Client: The target is the P pilus assembly chaperone PapD from Enterobacterales: MIKLISKLAILPFLLTCFNAYSAFTLNGTRFIYDEGRKNIAVEVKNNSEKAYGGQVWIDNLKGDDVFFVPAPNLFKVAANEKQLVRLIYINDILPKDRESLFWLNVQEIPPVASAEEGNVLAVALNTQVKLIYRPKILAESREDAEKNITYSGSTLKNPTPYYFALTQVSVNNKPLSLSADVERSISLFPPFSEMDLQRPLSGKVTVEAIDDYGARRVIELQ

The starting minibinder is: SEEERIRAMKAYLETLRLALSTQARLAASTDGDERKRLARELAGRMADFQKASITIHKVLDKL

Consultant: All structures and effects here are computed from models of the binding interface, not measured.

Client: What does H57E, in the binder's second helix, do?

Consultant: The predicted effect is strongly negative. His57 rests against the target's Ile109, Pro111 and Val112 and hydrogen-bonds to the Pro110 backbone. With glutamate, no reliable binding arrangement emerges. A negative charge probably suits this nonpolar patch poorly.

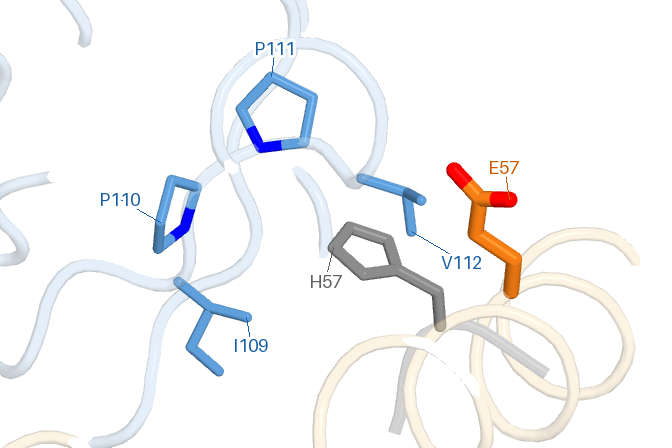
H57E beside target Ile109, Pro110, Pro111 and Val112, with the old side chain gray, the new one orange and target residues blue. Each close-up shows one of several predicted models, with close polar atoms joined by dashes; a bond that most other predictions lack is treated as absent in the text.

Client: And R5P, in the first helix?

Consultant: Predicted affinity is far lower. Arg5 hydrogen-bonds to target Asn73 and touches Leu74, whereas the proline variant cannot be placed with confidence. Proline cannot donate that bond and may also distort the helix.

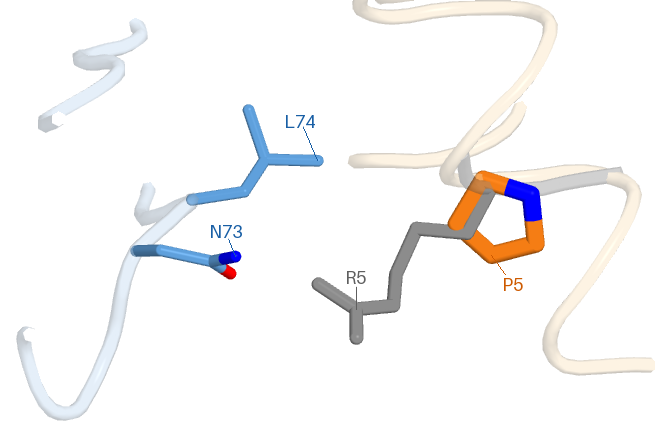
R5P, overlaid on the baseline pose, with target Asn73 and Leu74.

Client: What about L20R, further along that helix?

Consultant: The predicted effect is positive, and this becomes the baseline. Leu20 touches only target Leu121. Arginine keeps that contact and adds hydrogen bonds to the backbones of Leu121 and Ala124. The benefit could come from those bonds or simply from a longer, more flexible side chain.

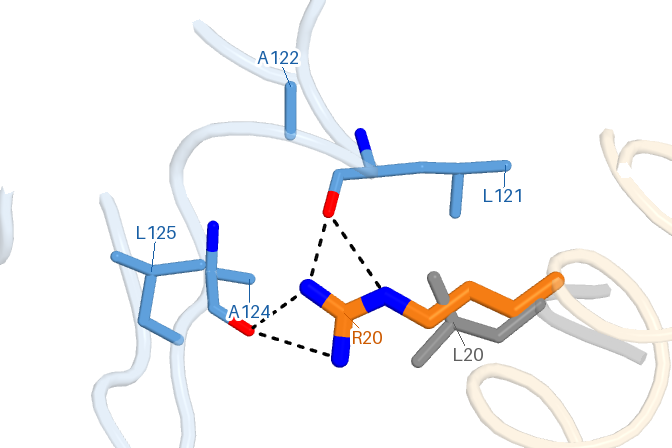
L20R with target Leu121, Ala122, Ala124 and Leu125.

Client: How does L13R, also in the first helix, fare?

Consultant: Predicted affinity is about the same, so the baseline stays. Leu13 lies against target Gln55, Trp57 and Gln107. Arginine holds the first two, and the binder's Tyr12 picks up Gln107, which may compensate.

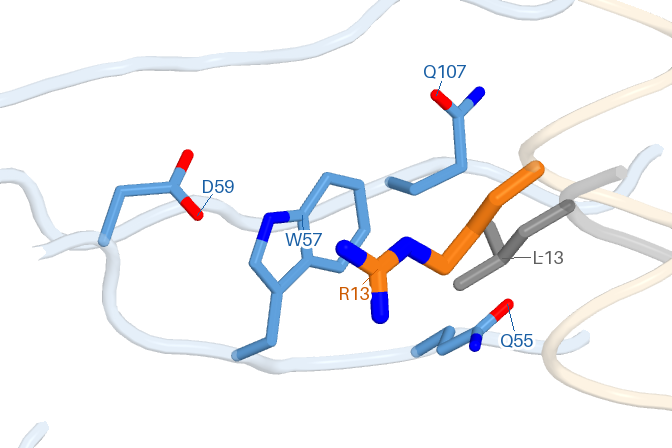
L13R with target Gln55, Trp57, Asp59 and Gln107.

Client: And L16I, one turn along?

Consultant: The predicted effect is neutral, and Leu16 stays. Leucine contacts target Leu121, while isoleucine only grazes Gln107 and Ala124. The exact shape here seems to matter little, at least between these two.

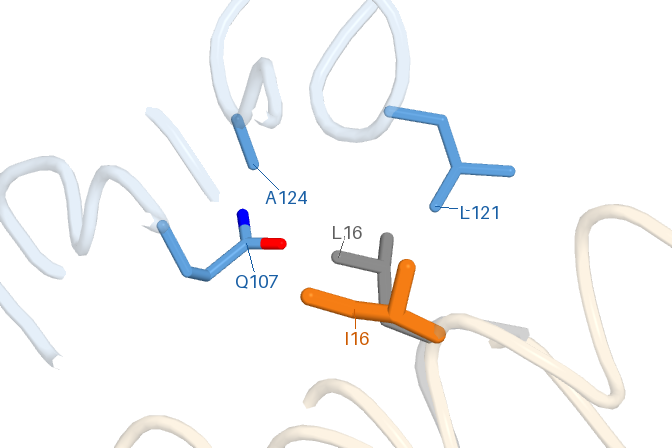
L16I with target Gln107, Leu121 and Ala124.

Client: What happens with L60D, in the second helix?

Consultant: Predicted affinity falls sharply. Leu60 sits against Gly53, Leu74 and Phe75 on the target's strands, and the aspartate variant has no dependable pose. Burying a short, charged group against that hydrophobic surface is probably costly.

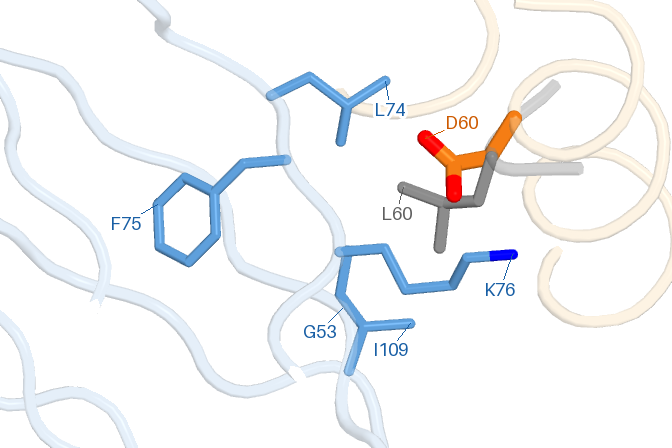
L60D, overlaid on the baseline pose, with target Gly53, Leu74, Phe75, Lys76 and Ile109.

Client: The next step is I54K, in the same helix. What changes?

Consultant: Predicted affinity is essentially unchanged, and the mutation is not kept. Ile54 just brushes target Val112. Lysine makes fuller contact with it, to no evident benefit, which suggests a tolerant position at the rim.

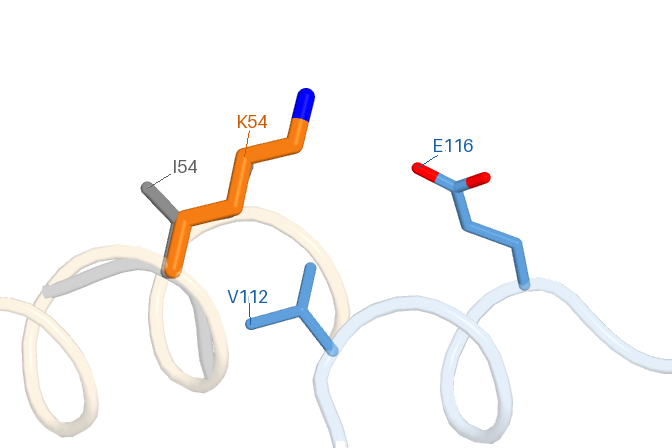
I54K with target Val112 and Glu116.

Client: What about L63Y, at the binder's C-terminus?

Consultant: The predicted effect is negative. Leu63 covers target Leu74 and Phe75, but tyrosine finds no stable contact, and the binder's Leu60 loses target Gly53. The larger ring may not fit where leucine does.

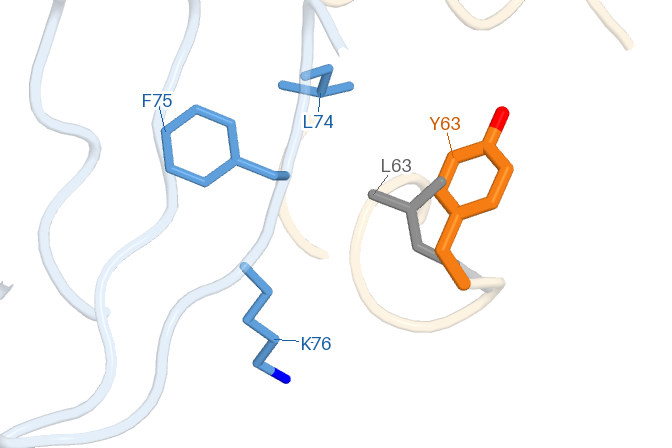
L63Y with target Leu74, Phe75 and Lys76.

Client: And E14V, in the first helix?

Consultant: Predicted affinity is higher, so E14V joins L20R in the baseline. Neither glutamate nor valine touches the target consistently, so the contacts do not explain the gain.

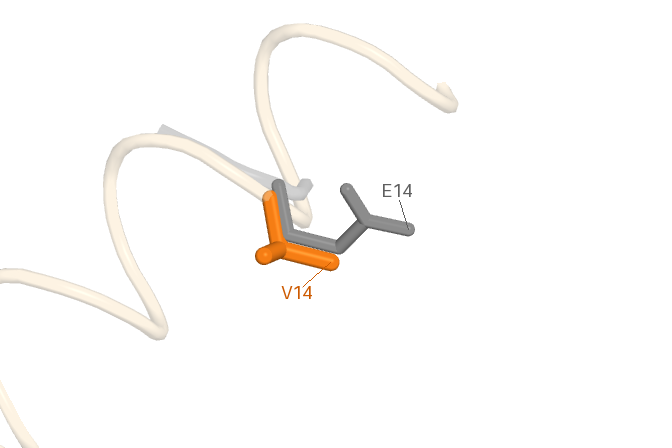
E14V, with no target residue close enough to draw.

Client: What does L13K do next door?

Consultant: It lowers predicted affinity. Of Leu13's three target partners, lysine retains only Trp57. Binder Tyr12 again picks up Gln107, but binder Leu16 loses target Leu121. Since arginine is tolerated, charge alone is an unlikely cause. Losing Gln55, which arginine keeps, may matter more.

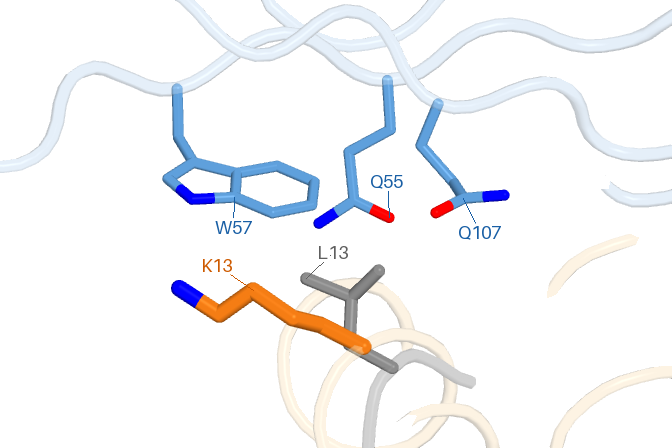
L13K with target Gln55, Trp57 and Gln107.

Client: How about M46K, in the second helix?

Consultant: This step has a positive predicted effect and is carried into the baseline. Met46 leans on target Leu121, whereas lysine only skims Gly118 and Leu121. Lighter contact does not account for the gain, though a charged side chain may suit a partly exposed position.

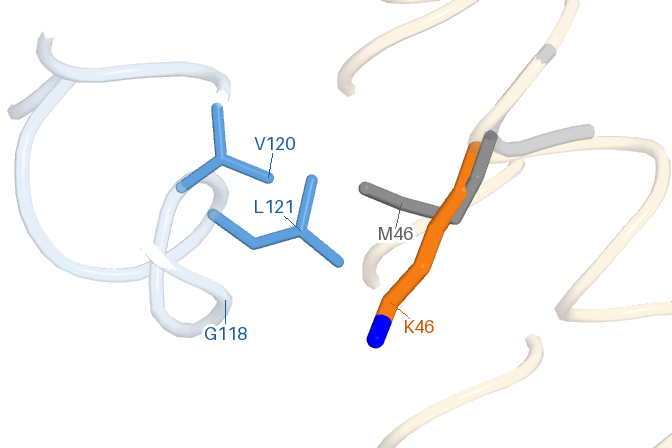
M46K with target Gly118, Val120 and Leu121.

Client: And M9Y, in the first helix?

Consultant: Predicted affinity is much lower. Met9 contacts target Gln55, Asn73 and Leu74, with a backbone hydrogen bond to Gln55. Tyrosine keeps all of this and adds a hydrogen bond to the target's Val56 backbone. Binder Ile56 also gains target Gln55, and binder Leu60 gains Lys76 and Ile109. These contacts leave the loss unexplained, but the rigid ring may strain the fit.

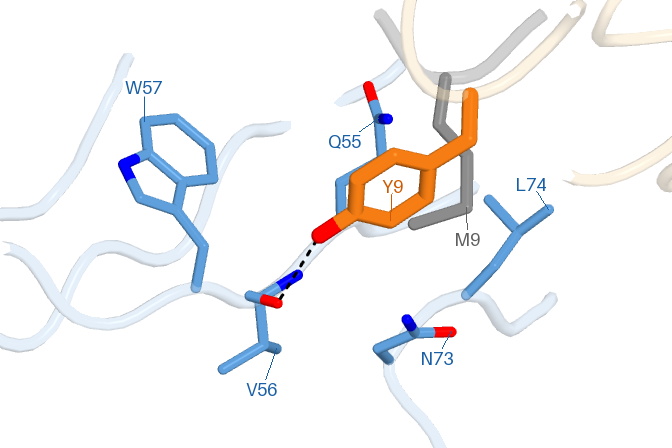
M9Y with target Gln55, Val56, Trp57, Asn73 and Leu74.

Client: What if binder position 20 changes again, with R20M?

Consultant: The predicted effect is neutral, so Arg20 stays. Methionine touches target Leu121 without either hydrogen bond, and binder Leu16 shifts from Leu121 to Ala124. The bonds therefore look dispensable. Length and flexibility, which arginine and methionine share, may be what counts.

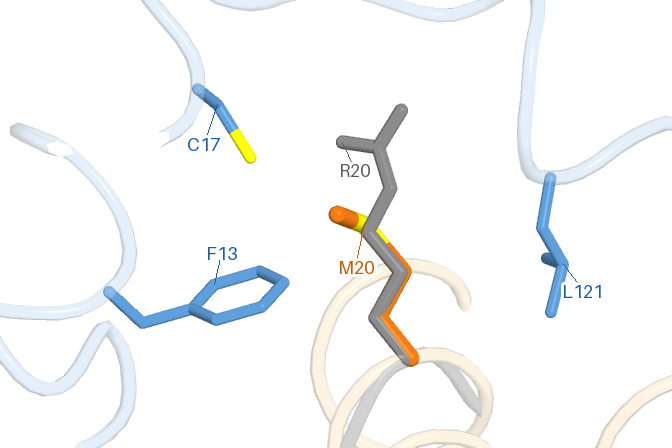
R20M, with the old binder overlaid on the new pose, beside target Phe13, Cys17 and Leu121.

Client: What comes of Y12I, in the same helix?

Consultant: Its predicted effect is negative. Both side chains touch target Ile109, but other contacts shift. Binder Leu16 trades target Leu121 for Gln107 and Ala124, and binder Lys46 gains Val120. Leu121 also loses its contact with binder Phe49 and its hydrogen bond from Arg20. The tyrosine ring may help seat the helices against that part of the target.

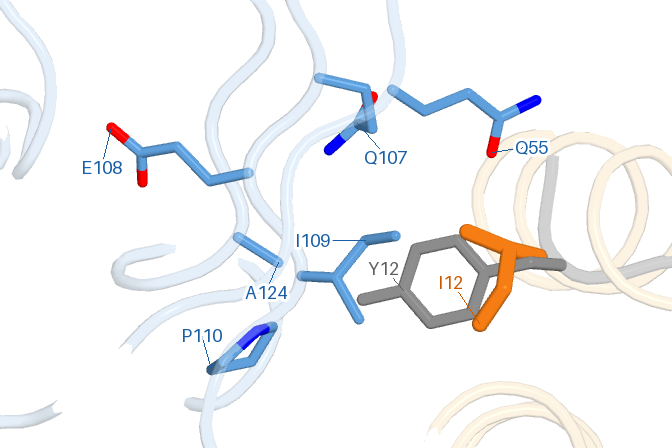
Y12I with target Gln55, Gln107, Glu108, Ile109, Pro110 and Ala124.

Client: And I56Y, in the second helix?

Consultant: The predicted effect is large and negative. Ile56 bridges target Leu74 and Ile109, and with tyrosine there is no convincing bound pose. The space is probably too tight for the ring.

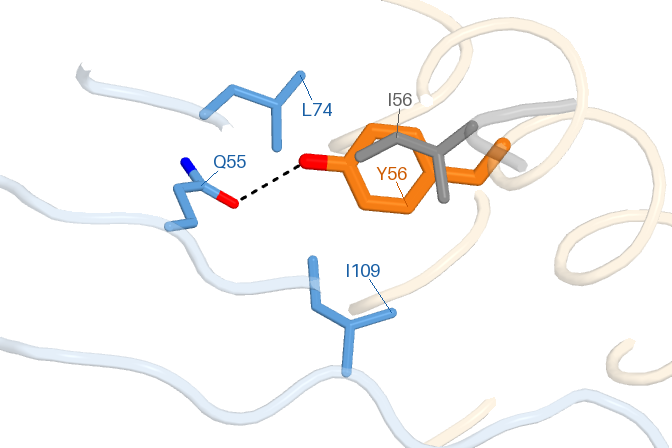
I56Y with target Gln55, Leu74 and Ile109.

Client: What about M9N, back in the first helix?

Consultant: Predicted affinity drops far below the baseline's. Asparagine keeps the contact and backbone hydrogen bond with target Gln55 and adds another bond to it, but loses Asn73 and Leu74. Together with M9Y, this suggests a need for a side chain that is long, nonpolar and flexible.

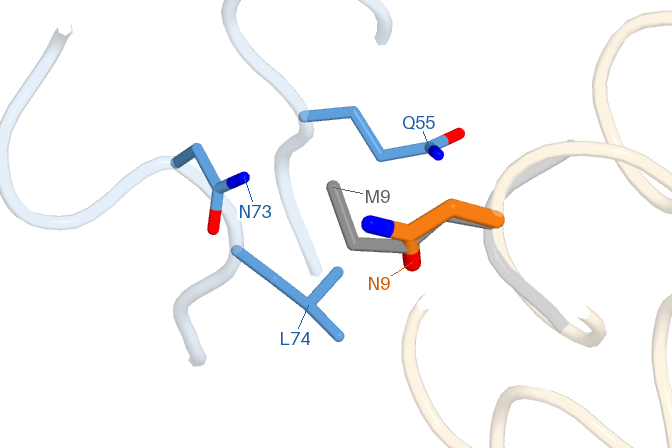
M9N with target Gln55, Asn73 and Leu74.

Client: Which design ranks highest overall?

Consultant: The one carrying E14V, L20R and M46K, with a confidently modelled interface and far higher predicted affinity than the start: SEEERIRAMKAYLVTLRLARSTQARLAASTDGDERKRLARELAGRKADFQKASITIHKVLDKL

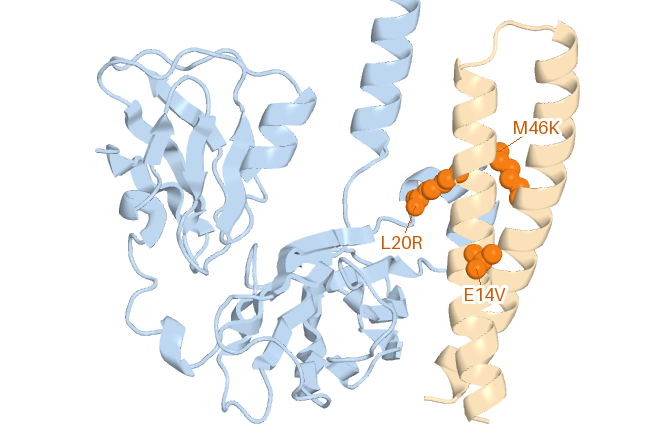
The whole final complex, with the target pale blue, the binder pale orange, and the E14V, L20R and M46K side chains as orange spheres.

Client: So what does this target want from a binder?

Consultant: The predictions favor well-fitted nonpolar side chains against the target's strands: binder Met9 at Gln55 and Leu74, Ile56 between Leu74 and Ile109, and Leu60 and Leu63 over Leu74 and Phe75. They also favor keeping binder Tyr12 and His57 beside target Ile109, and Arg5 at Asn73. Binder position 13 accepts leucine or arginine, both of which reach target Gln55 and Trp57.

Near target Leu121, they favor a long, flexible side chain at binder position 20 and lysine over methionine at 46. Valine is preferred to glutamate at 14, for unclear reasons. Binder Phe49 contacts target Val120 and Leu121, and binder Asp61 forms a salt bridge with Lys76, but no step tests either.

On the binder, the predictions argue against acidic residues at 57 and 60, proline at 5, tyrosine at 9, 56 or 63, asparagine at 9, isoleucine at 12 and lysine at 13. Fit appears to matter more here than added contacts or hydrogen bonds.